# Side-chain substitutions in a minibinder against a bacterial four-helix bundle protein

The target, a bacterial four-helix bundle protein, has the sequence: MRDFRSLDVWRKSHALTLQIHRLTEAFPKAESAGLGGTMRRWSANMTMKIAEACGRDTPFDYVASLRQSRGFATELEYQLLLARDLTFLVEGSYDPIQNDLVEVRKMLTGLIRSQAV

The starting design, a 79-residue minibinder, has the sequence: MTFEEKLKKAFNLAVELMRRQRSGDKSEANLARIAELQAQIGEVLGLMTPEEREQFRATMKELFGEDFVEDIEHIMSLA

The two are predicted to dock like this:
Amino acid sequence: MRDFRSLDVWRKSHALTLQIHRLTEAFPKAESAGLGGTMRRWSANMTMKIAEACGRDTPFDYVASLRQSRGFATELEYQLLLARDLTFLVEGSYDPIQNDLVEVRKMLTGLIRSQAV
Amino acid sequence: MTFEEKLKKAFNLAVELMRRQRSGDKSEANLARIAELQAQIGEVLGLMTPEEREQFRATMKELFGEDFVEDIEHIMSLA
Repeated sequence: MRDFRSLDVWRKSHALTLQIHRLTEAFPKAESAGLGGTMRRWSANMTMKIAEACGRDTPFDYVASLRQSRGFATELEYQLLLARDLTFLVEGSYDPIQNDLVEVRKMLTGLIRSQAV
Repeated sequence: MTFEEKLKKAFNLAVELMRRQRSGDKSEANLARIAELQAQIGEVLGLMTPEEREQFRATMKELFGEDFVEDIEHIMSLA
């Protein structure tokens, strides 16, 4: 049985979800409920889809859940870029979070590919 | 069968085939299972249109890379 808590990608994704929640608290109030809300939901979904994958019984379904997590990660990358360009982000916060998102996508891709090894 | 059902079936068979091929297990039982998997994959691909087979190939390439697709095609060509 797969335990999602033992996966490095889950742990990194979970930490990013927490960071996104803290980051979006600093947004202007209207944007915290708007774009900030969307970012919190996407980061949570990214992490939840990794946990969901651990409950799947076939390679197809396992990979399908991981692809969905990767999709949320990609959309979150855009949302983070948008928040930066709208000047919602605290100075210096963009690059570390962006780098961590890219790393999560790479880890998901590797995990998907490992199903065929 | 819908295309999604064909895709899921071919996908799972292809993954098992590659795991067994890459395992290094040379037992008669493993080789017999590989031959069964080749036949089952052939049957499912035979239910696909050429467009569907290309979409299946593209999906495998996206997920598992070019080397995976080349290995599958090589194994299937030996049947």

The site comprises two stretches of the target, Thr58 to Arg70 and Ile112 to Val117, both largely helical. In the starting model, binder helix 1 lays Leu7, Lys8, Phe11, Asn12 and Val15 against the target's Pro59, Phe60, Asp61 and Val63, while Arg19 and Arg22 reach the target's Gln115 and Ala116. From helix 3 and the following loop, Glu62, Leu63, Phe64 and Phe68 meet the target's Val63, Arg67, Ile112, Arg113 and Ala116.

All structures and binding outcomes here are computed, and none rests on an experimental measurement. Each step makes one substitution in the running best, initially the starting design. Residues belong to the binder unless assigned to the target.

## Step 1: Asn12Ser

Relative to the running best, Asn12Ser is predicted to strongly disfavor complex formation. Asn12, on helix 1, hydrogen-bonds to the backbone of the target's Phe60, whereas the variant yields no reliable bound arrangement. Serine is polar too, but may be too short to reach that backbone.

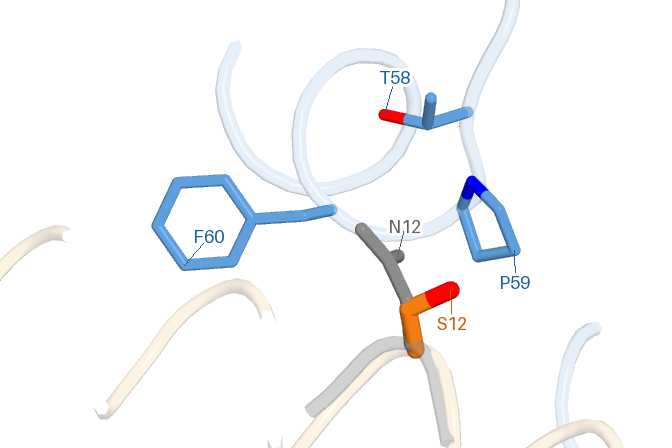
Asn12Ser, laid onto the earlier design's pose, beside the target's Thr58, Pro59 and Phe60, with the old side chain gray, the new one orange and target residues blue. The close-ups each come from a single predicted structure, whose polar contacts are dashed; a bond that most other predictions lack is treated as absent in the text.

## Step 2: Phe11Ile

The Phe11Ile variant looks, in the model, like a much worse binder than the running best. Phe11, on helix 1, rests against the target's Pro59, Phe60 and Val63; with isoleucine the binder cannot be placed with confidence. A smaller, branched side chain probably cannot cover this nonpolar patch as a flat ring does.

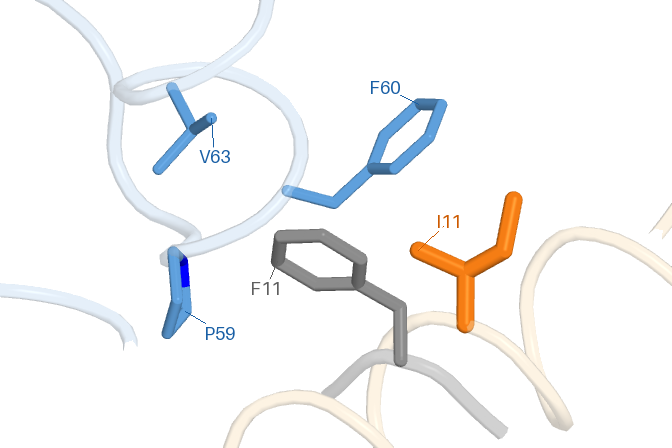
Phe11Ile with the target's Pro59, Phe60 and Val63.

## Step 3: Thr59Tyr

The predicted effect of Thr59Tyr is to boost binding. Thr59, on helix 3, makes no persistent contact, but tyrosine reaches the target's Phe60 and Arg67. Aromatic rings pack well against both other rings and arginine side chains, which plausibly explains the gain. This variant becomes the running best.

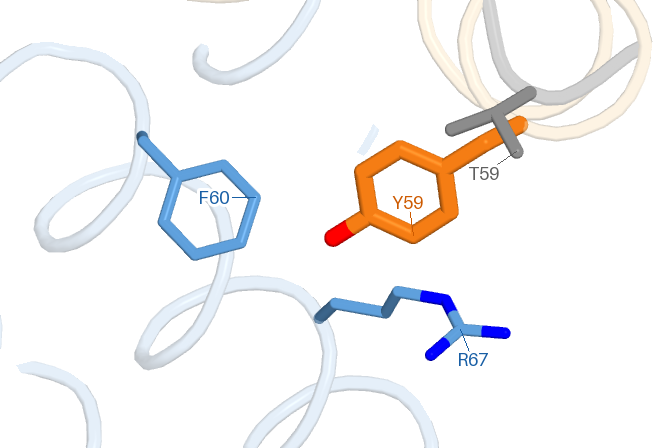
Thr59Tyr with the target's Phe60 and Arg67.

## Step 4: His74Gly

Next to the running best, the His74Gly variant is expected to bind the target about equally well. Neither residue at this helix 4 position has a lasting contact with the target, consistent with the neutral result. His74 is retained.

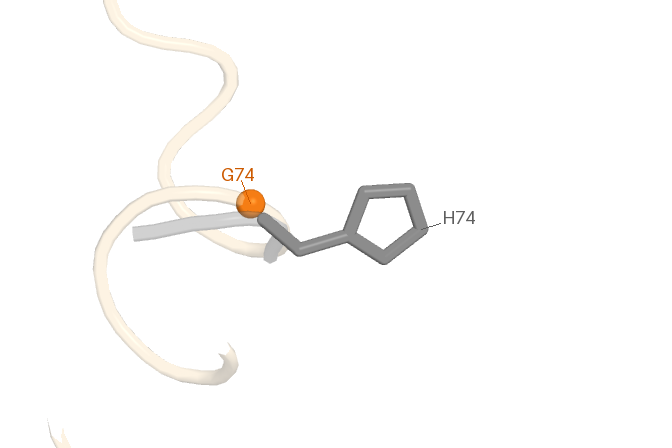
His74Gly, with no target residue near enough to be drawn.

## Step 5: Phe64Tyr

Relative to the running best, Phe64Tyr seems in the model to strongly disfavor complex formation. Phe64, on helix 3, sits against the target's Ile112, Arg113 and Ala116, and tyrosine keeps these neighbors while adding the target's Gln115. However, Arg22 loses its hydrogen bond to the backbone of the target's Ala116, and Glu62 loses a salt bridge that the running best makes with the target's Arg70. Accommodating the hydroxyl may shift the binder at the expense of these polar contacts.

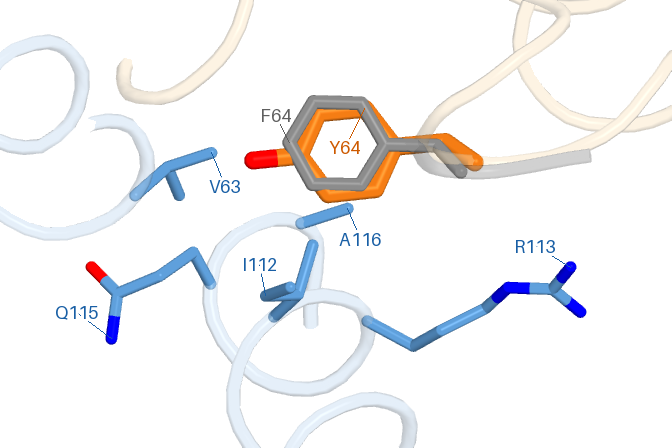
Phe64Tyr with the target's Val63, Ile112, Arg113, Gln115 and Ala116.

## Step 6: Arg19Glu

The Arg19Glu variant is computed to be a far worse binder than the running best. Arg19, on helix 1, hydrogen-bonds to the target's Gln115, including its backbone, whereas glutamate only grazes that residue. Shorter and oppositely charged, glutamate is presumably unable to replace arginine as a hydrogen-bond donor.

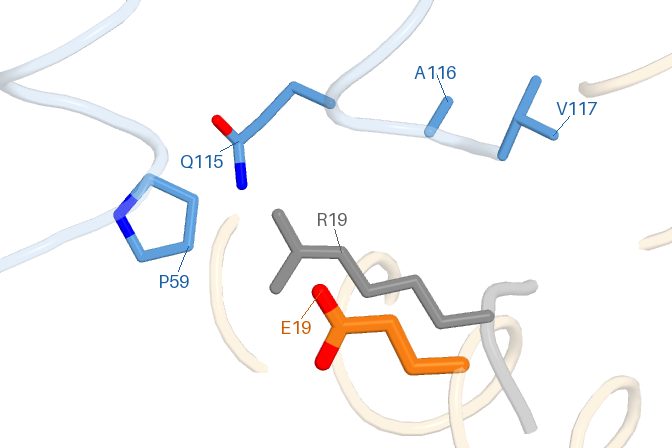
Arg19Glu with the target's Pro59, Gln115, Ala116 and Val117.

## Step 7: Asn12Met

Asn12Met is predicted to reduce binding sharply. Methionine has no amide to reproduce the hydrogen bond to the backbone of the target's Phe60, and no credible complex emerges. Together with serine, it suggests that position 12 needs both suitable reach and a polar group.

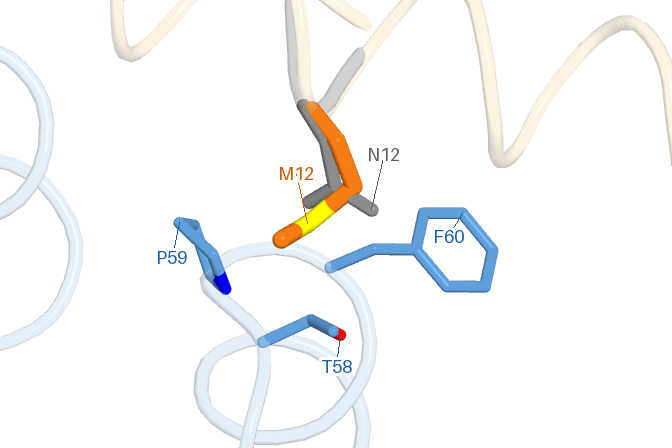
Asn12Met, laid onto the earlier design's pose, with the target's Thr58, Pro59 and Phe60.

## Step 8: Lys8Thr

Next to the running best, the Lys8Thr variant is expected to bind much worse. Lys8, on helix 1, lies against the target's Phe60 and forms a salt bridge with the target's Asp61. Threonine preserves only the packing, so the missing charge is a likely cause. The links from Arg22 to the target's Ala116 and from Glu62 to the target's Arg70 also disappear.

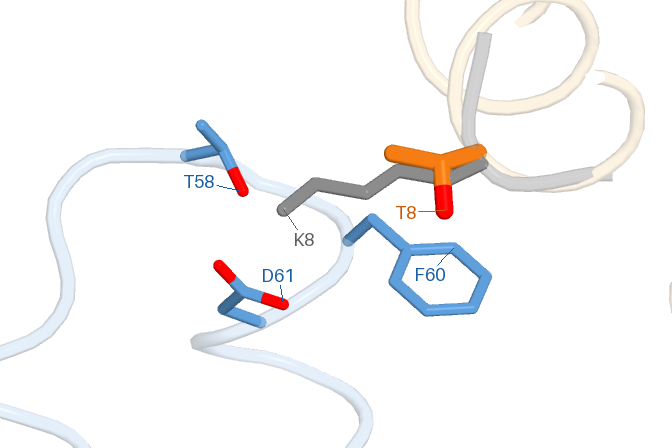
Lys8Thr with the target's Thr58, Phe60 and Asp61.

## Step 9: Phe11Tyr

Relative to the running best, Phe11Tyr is predicted to strongly disfavor association. Although the ring is preserved, the packing against the target's Pro59, Phe60 and Val63 gives way to an uncertain placement of the binder. The patch may offer neither room nor a partner for a hydroxyl.

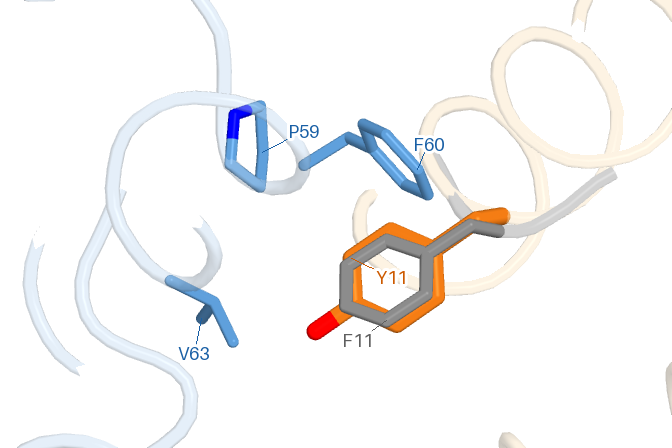
Phe11Tyr with the target's Pro59, Phe60 and Val63.

## Step 10: Arg19Leu

The Arg19Leu variant looks, by prediction, like a much worse binder than the running best. Leucine trades the hydrogen bonding with the target's Gln115 for nonpolar contact with the target's Ala116, and Arg22 loses its bond to that alanine's backbone. The new packing appears to be poor compensation.

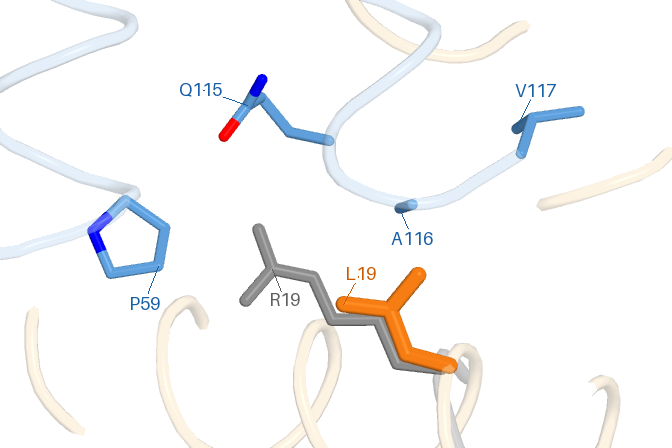
Arg19Leu with the target's Pro59, Gln115, Ala116 and Val117.

## Step 11: Phe11Met

The computed effect of Phe11Met is a large reduction in binding. No dependable pose is found once the ring leaves the target's Pro59, Phe60 and Val63. Methionine is nonpolar and flexible, so hydrophobicity alone seems insufficient here.

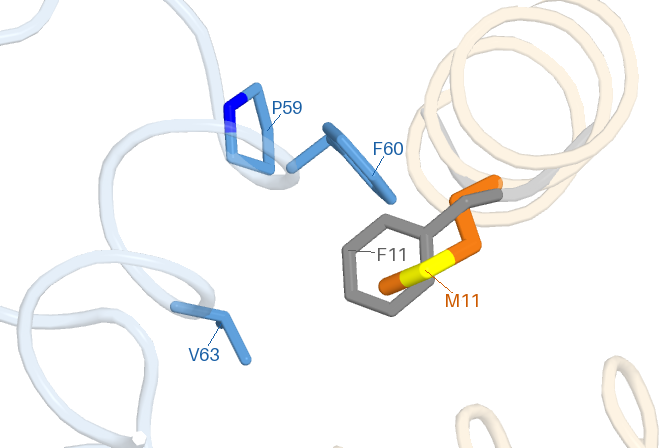
Phe11Met with the target's Pro59, Phe60 and Val63.

## Step 12: Phe11Ile with Tyr59 present

Next to the running best, which now carries Tyr59, the Phe11Ile variant is again predicted to bind far worse. This time a pose is obtained, in which isoleucine touches the target's Phe60 but not its Pro59 or Val63. Tyr59 gains contact with that valine, while Leu63 loses the target's Arg67, and Phe64 loses the target's Ile112 and Arg113. The Phe11 ring may therefore also help to seat helix 3.

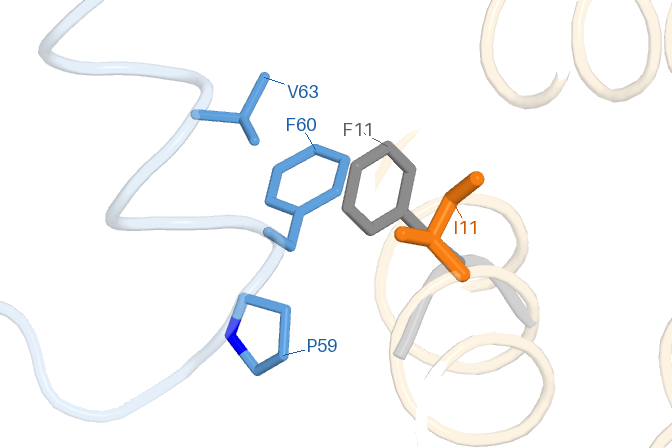
Phe11Ile with the target's Pro59, Phe60 and Val63.

## Step 13: Gln38Lys

Relative to the running best, Gln38Lys seems in the model to favor complex formation. Position 38, on helix 2, has no stable contact with the target before or after, so the contacts do not explain the gain. The variant becomes the running best, carrying Lys38 and Tyr59.

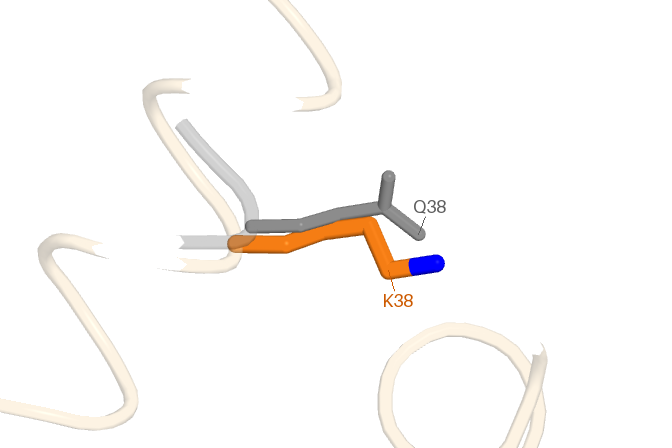
Gln38Lys, with no target residue near enough to be drawn.

## Step 14: Phe11Ala

The Phe11Ala variant is modelled as a much worse binder than the running best. Removing the ring leaves no convincing bound structure, probably because a methyl group cannot fill the space against the target's Pro59, Phe60 and Val63.

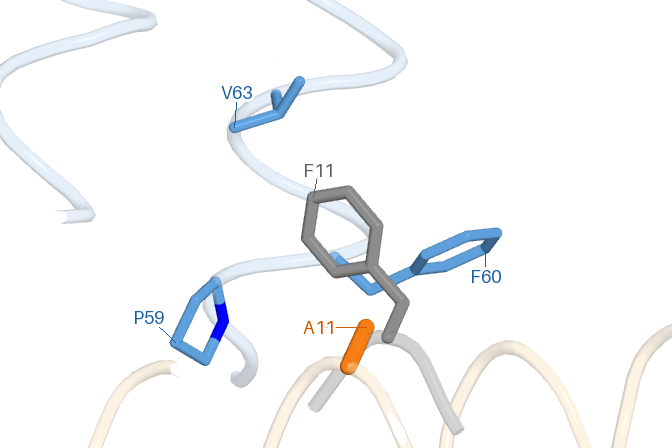
Phe11Ala with the target's Pro59, Phe60 and Val63.

## Step 15: Lys8Leu

Lys8Leu is expected to reduce binding greatly. Leucine could in principle pack against the target's Phe60 as lysine does, but cannot pair with the target's Asp61, and the binder's placement becomes unreliable. As with threonine, the result points to the positive charge.

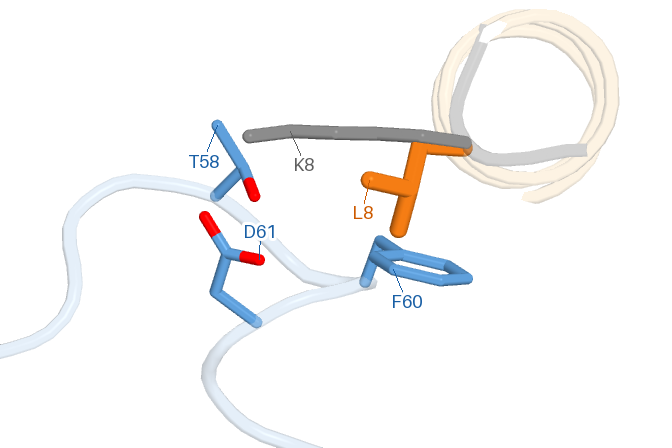
Lys8Leu, laid onto the earlier design's pose, with the target's Thr58, Phe60 and Asp61.

## Step 16: Arg19Tyr

Next to the running best, the Arg19Tyr variant is predicted to bind much worse. Hydrogen bonding to the target's Gln115 is replaced by a glancing contact with the target's Val117, and Glu62 no longer packs against the target's Arg67. Like glutamate and leucine, tyrosine lacks the long, flexible, positively charged side chain that appears to suit this position.

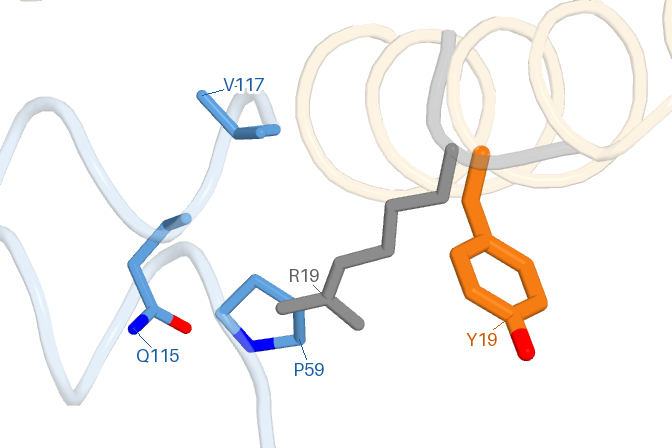
Arg19Tyr with the target's Pro59, Gln115 and Val117.

## Step 17: Tyr59Ala

Relative to the running best, Tyr59Ala is computed to strongly disfavor complex formation. Alanine gives up the contacts with the target's Phe60 and Arg67, and Glu62 also loses its packing against that arginine. This supports the inference that the gain in step 3 comes from adding the tyrosine side chain rather than from removing threonine.

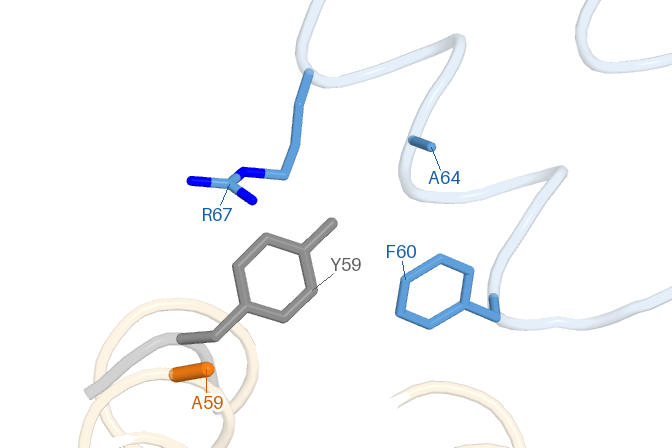
Tyr59Ala with the target's Phe60, Ala64 and Arg67.

## Step 18: Val69Arg

The Val69Arg variant looks, in the model, like a better binder than the running best. Neither valine nor arginine at this helix 4 position steadily touches the target, but the contacts of helix 1 change. Lys8 gains packing against the target's Thr58, Val15 against its Gln115, and Met18 against its Ala116. Meanwhile, Arg19 loses hydrogen bonding to the target's Gln115, and Arg22 to the target's Ala116.

The benefit is probably indirect, through a shift in how the binder sits, although the contacts do not reveal its cause. The Arg22 bond thus appears dispensable, so its loss alone may not explain the earlier results. Arg69 joins Lys38 and Tyr59 in the running best.

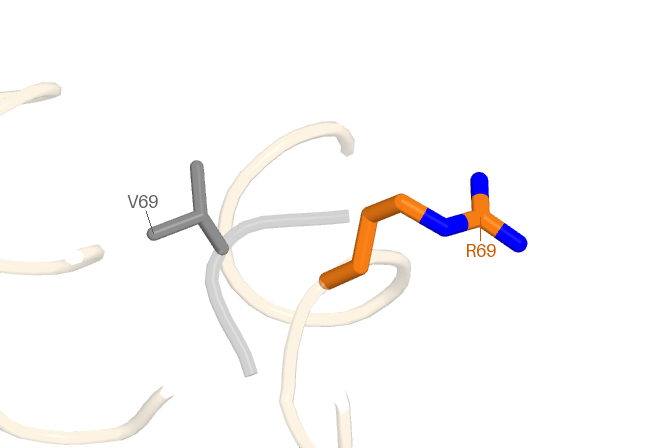
Val69Arg, with the old binder laid onto the new pose and no target residue near enough to be drawn.

## Step 19: Phe11Arg

The predicted effect of Phe11Arg is to reduce binding severely. A charged group replaces the ring that covers the target's Pro59, Phe60 and Val63, and no trustworthy pose results. Burying a charge on this nonpolar surface is likely to be costly.

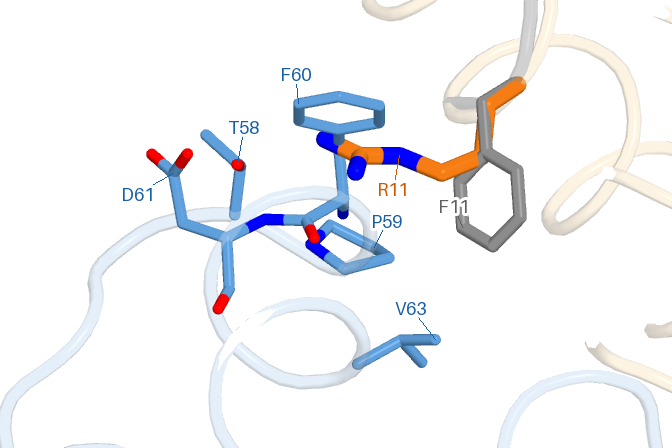
Phe11Arg, laid onto the earlier design's pose, with the target's Thr58, Pro59, Phe60, Asp61 and Val63.

## The resulting design

The best design overall combines Gln38Lys, Thr59Tyr and Val69Arg: MTFEEKLKKAFNLAVELMRRQRSGDKSEANLARIAELKAQIGEVLGLMTPEEREQFRAYMKELFGEDFREDIEHIMSLA

It is predicted to bind far better than the starting design, and its interface is modelled with confidence. Arg19 now lies against the target's Ala116 and Val117 and makes a backbone-to-backbone hydrogen bond with the alanine. Glu62 forms salt bridges with the target's Arg67 and Arg70, and Asp67 with the target's Arg113.

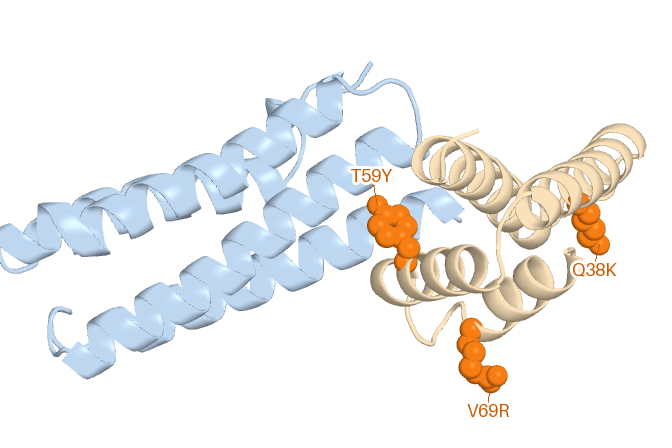
The whole final complex, with the target pale blue, the binder pale orange and side chains that differ from the start shown as orange spheres.

## What the target wants from a binder

Around the target's Pro59, Phe60 and Val63, the predictions favor close nonpolar packing flanked by specific polar contacts. Position 11 calls for phenylalanine, since smaller, flexible, hydroxylated and charged replacements all fare much worse. Lysine at position 8 supplies a charge for the target's Asp61, asparagine at 12 reaches the backbone of the target's Phe60, and tyrosine at 59 spans the target's Phe60 and Arg67.

Around the target's Ile112 to Val117, the predictions favor phenylalanine over tyrosine at position 64, and arginine over glutamate, leucine or tyrosine at 19, although those comparisons precede the rearrangement in step 18. Nonpolar Leu7, Val15, Met18, Leu63 and Phe68 and acidic Glu62 and Asp67 also contribute modelled contacts, but their individual importance is untested. Away from the interface, Lys38 and Arg69 are favored for reasons that remain unclear.

The changes to avoid, according to the predictions, are adding a hydroxyl to Phe11 or Phe64, removing the ring at 11 or 59, losing the positive charge at 8 or 19, and replacing the amide at 12 with a shorter or nonpolar side chain.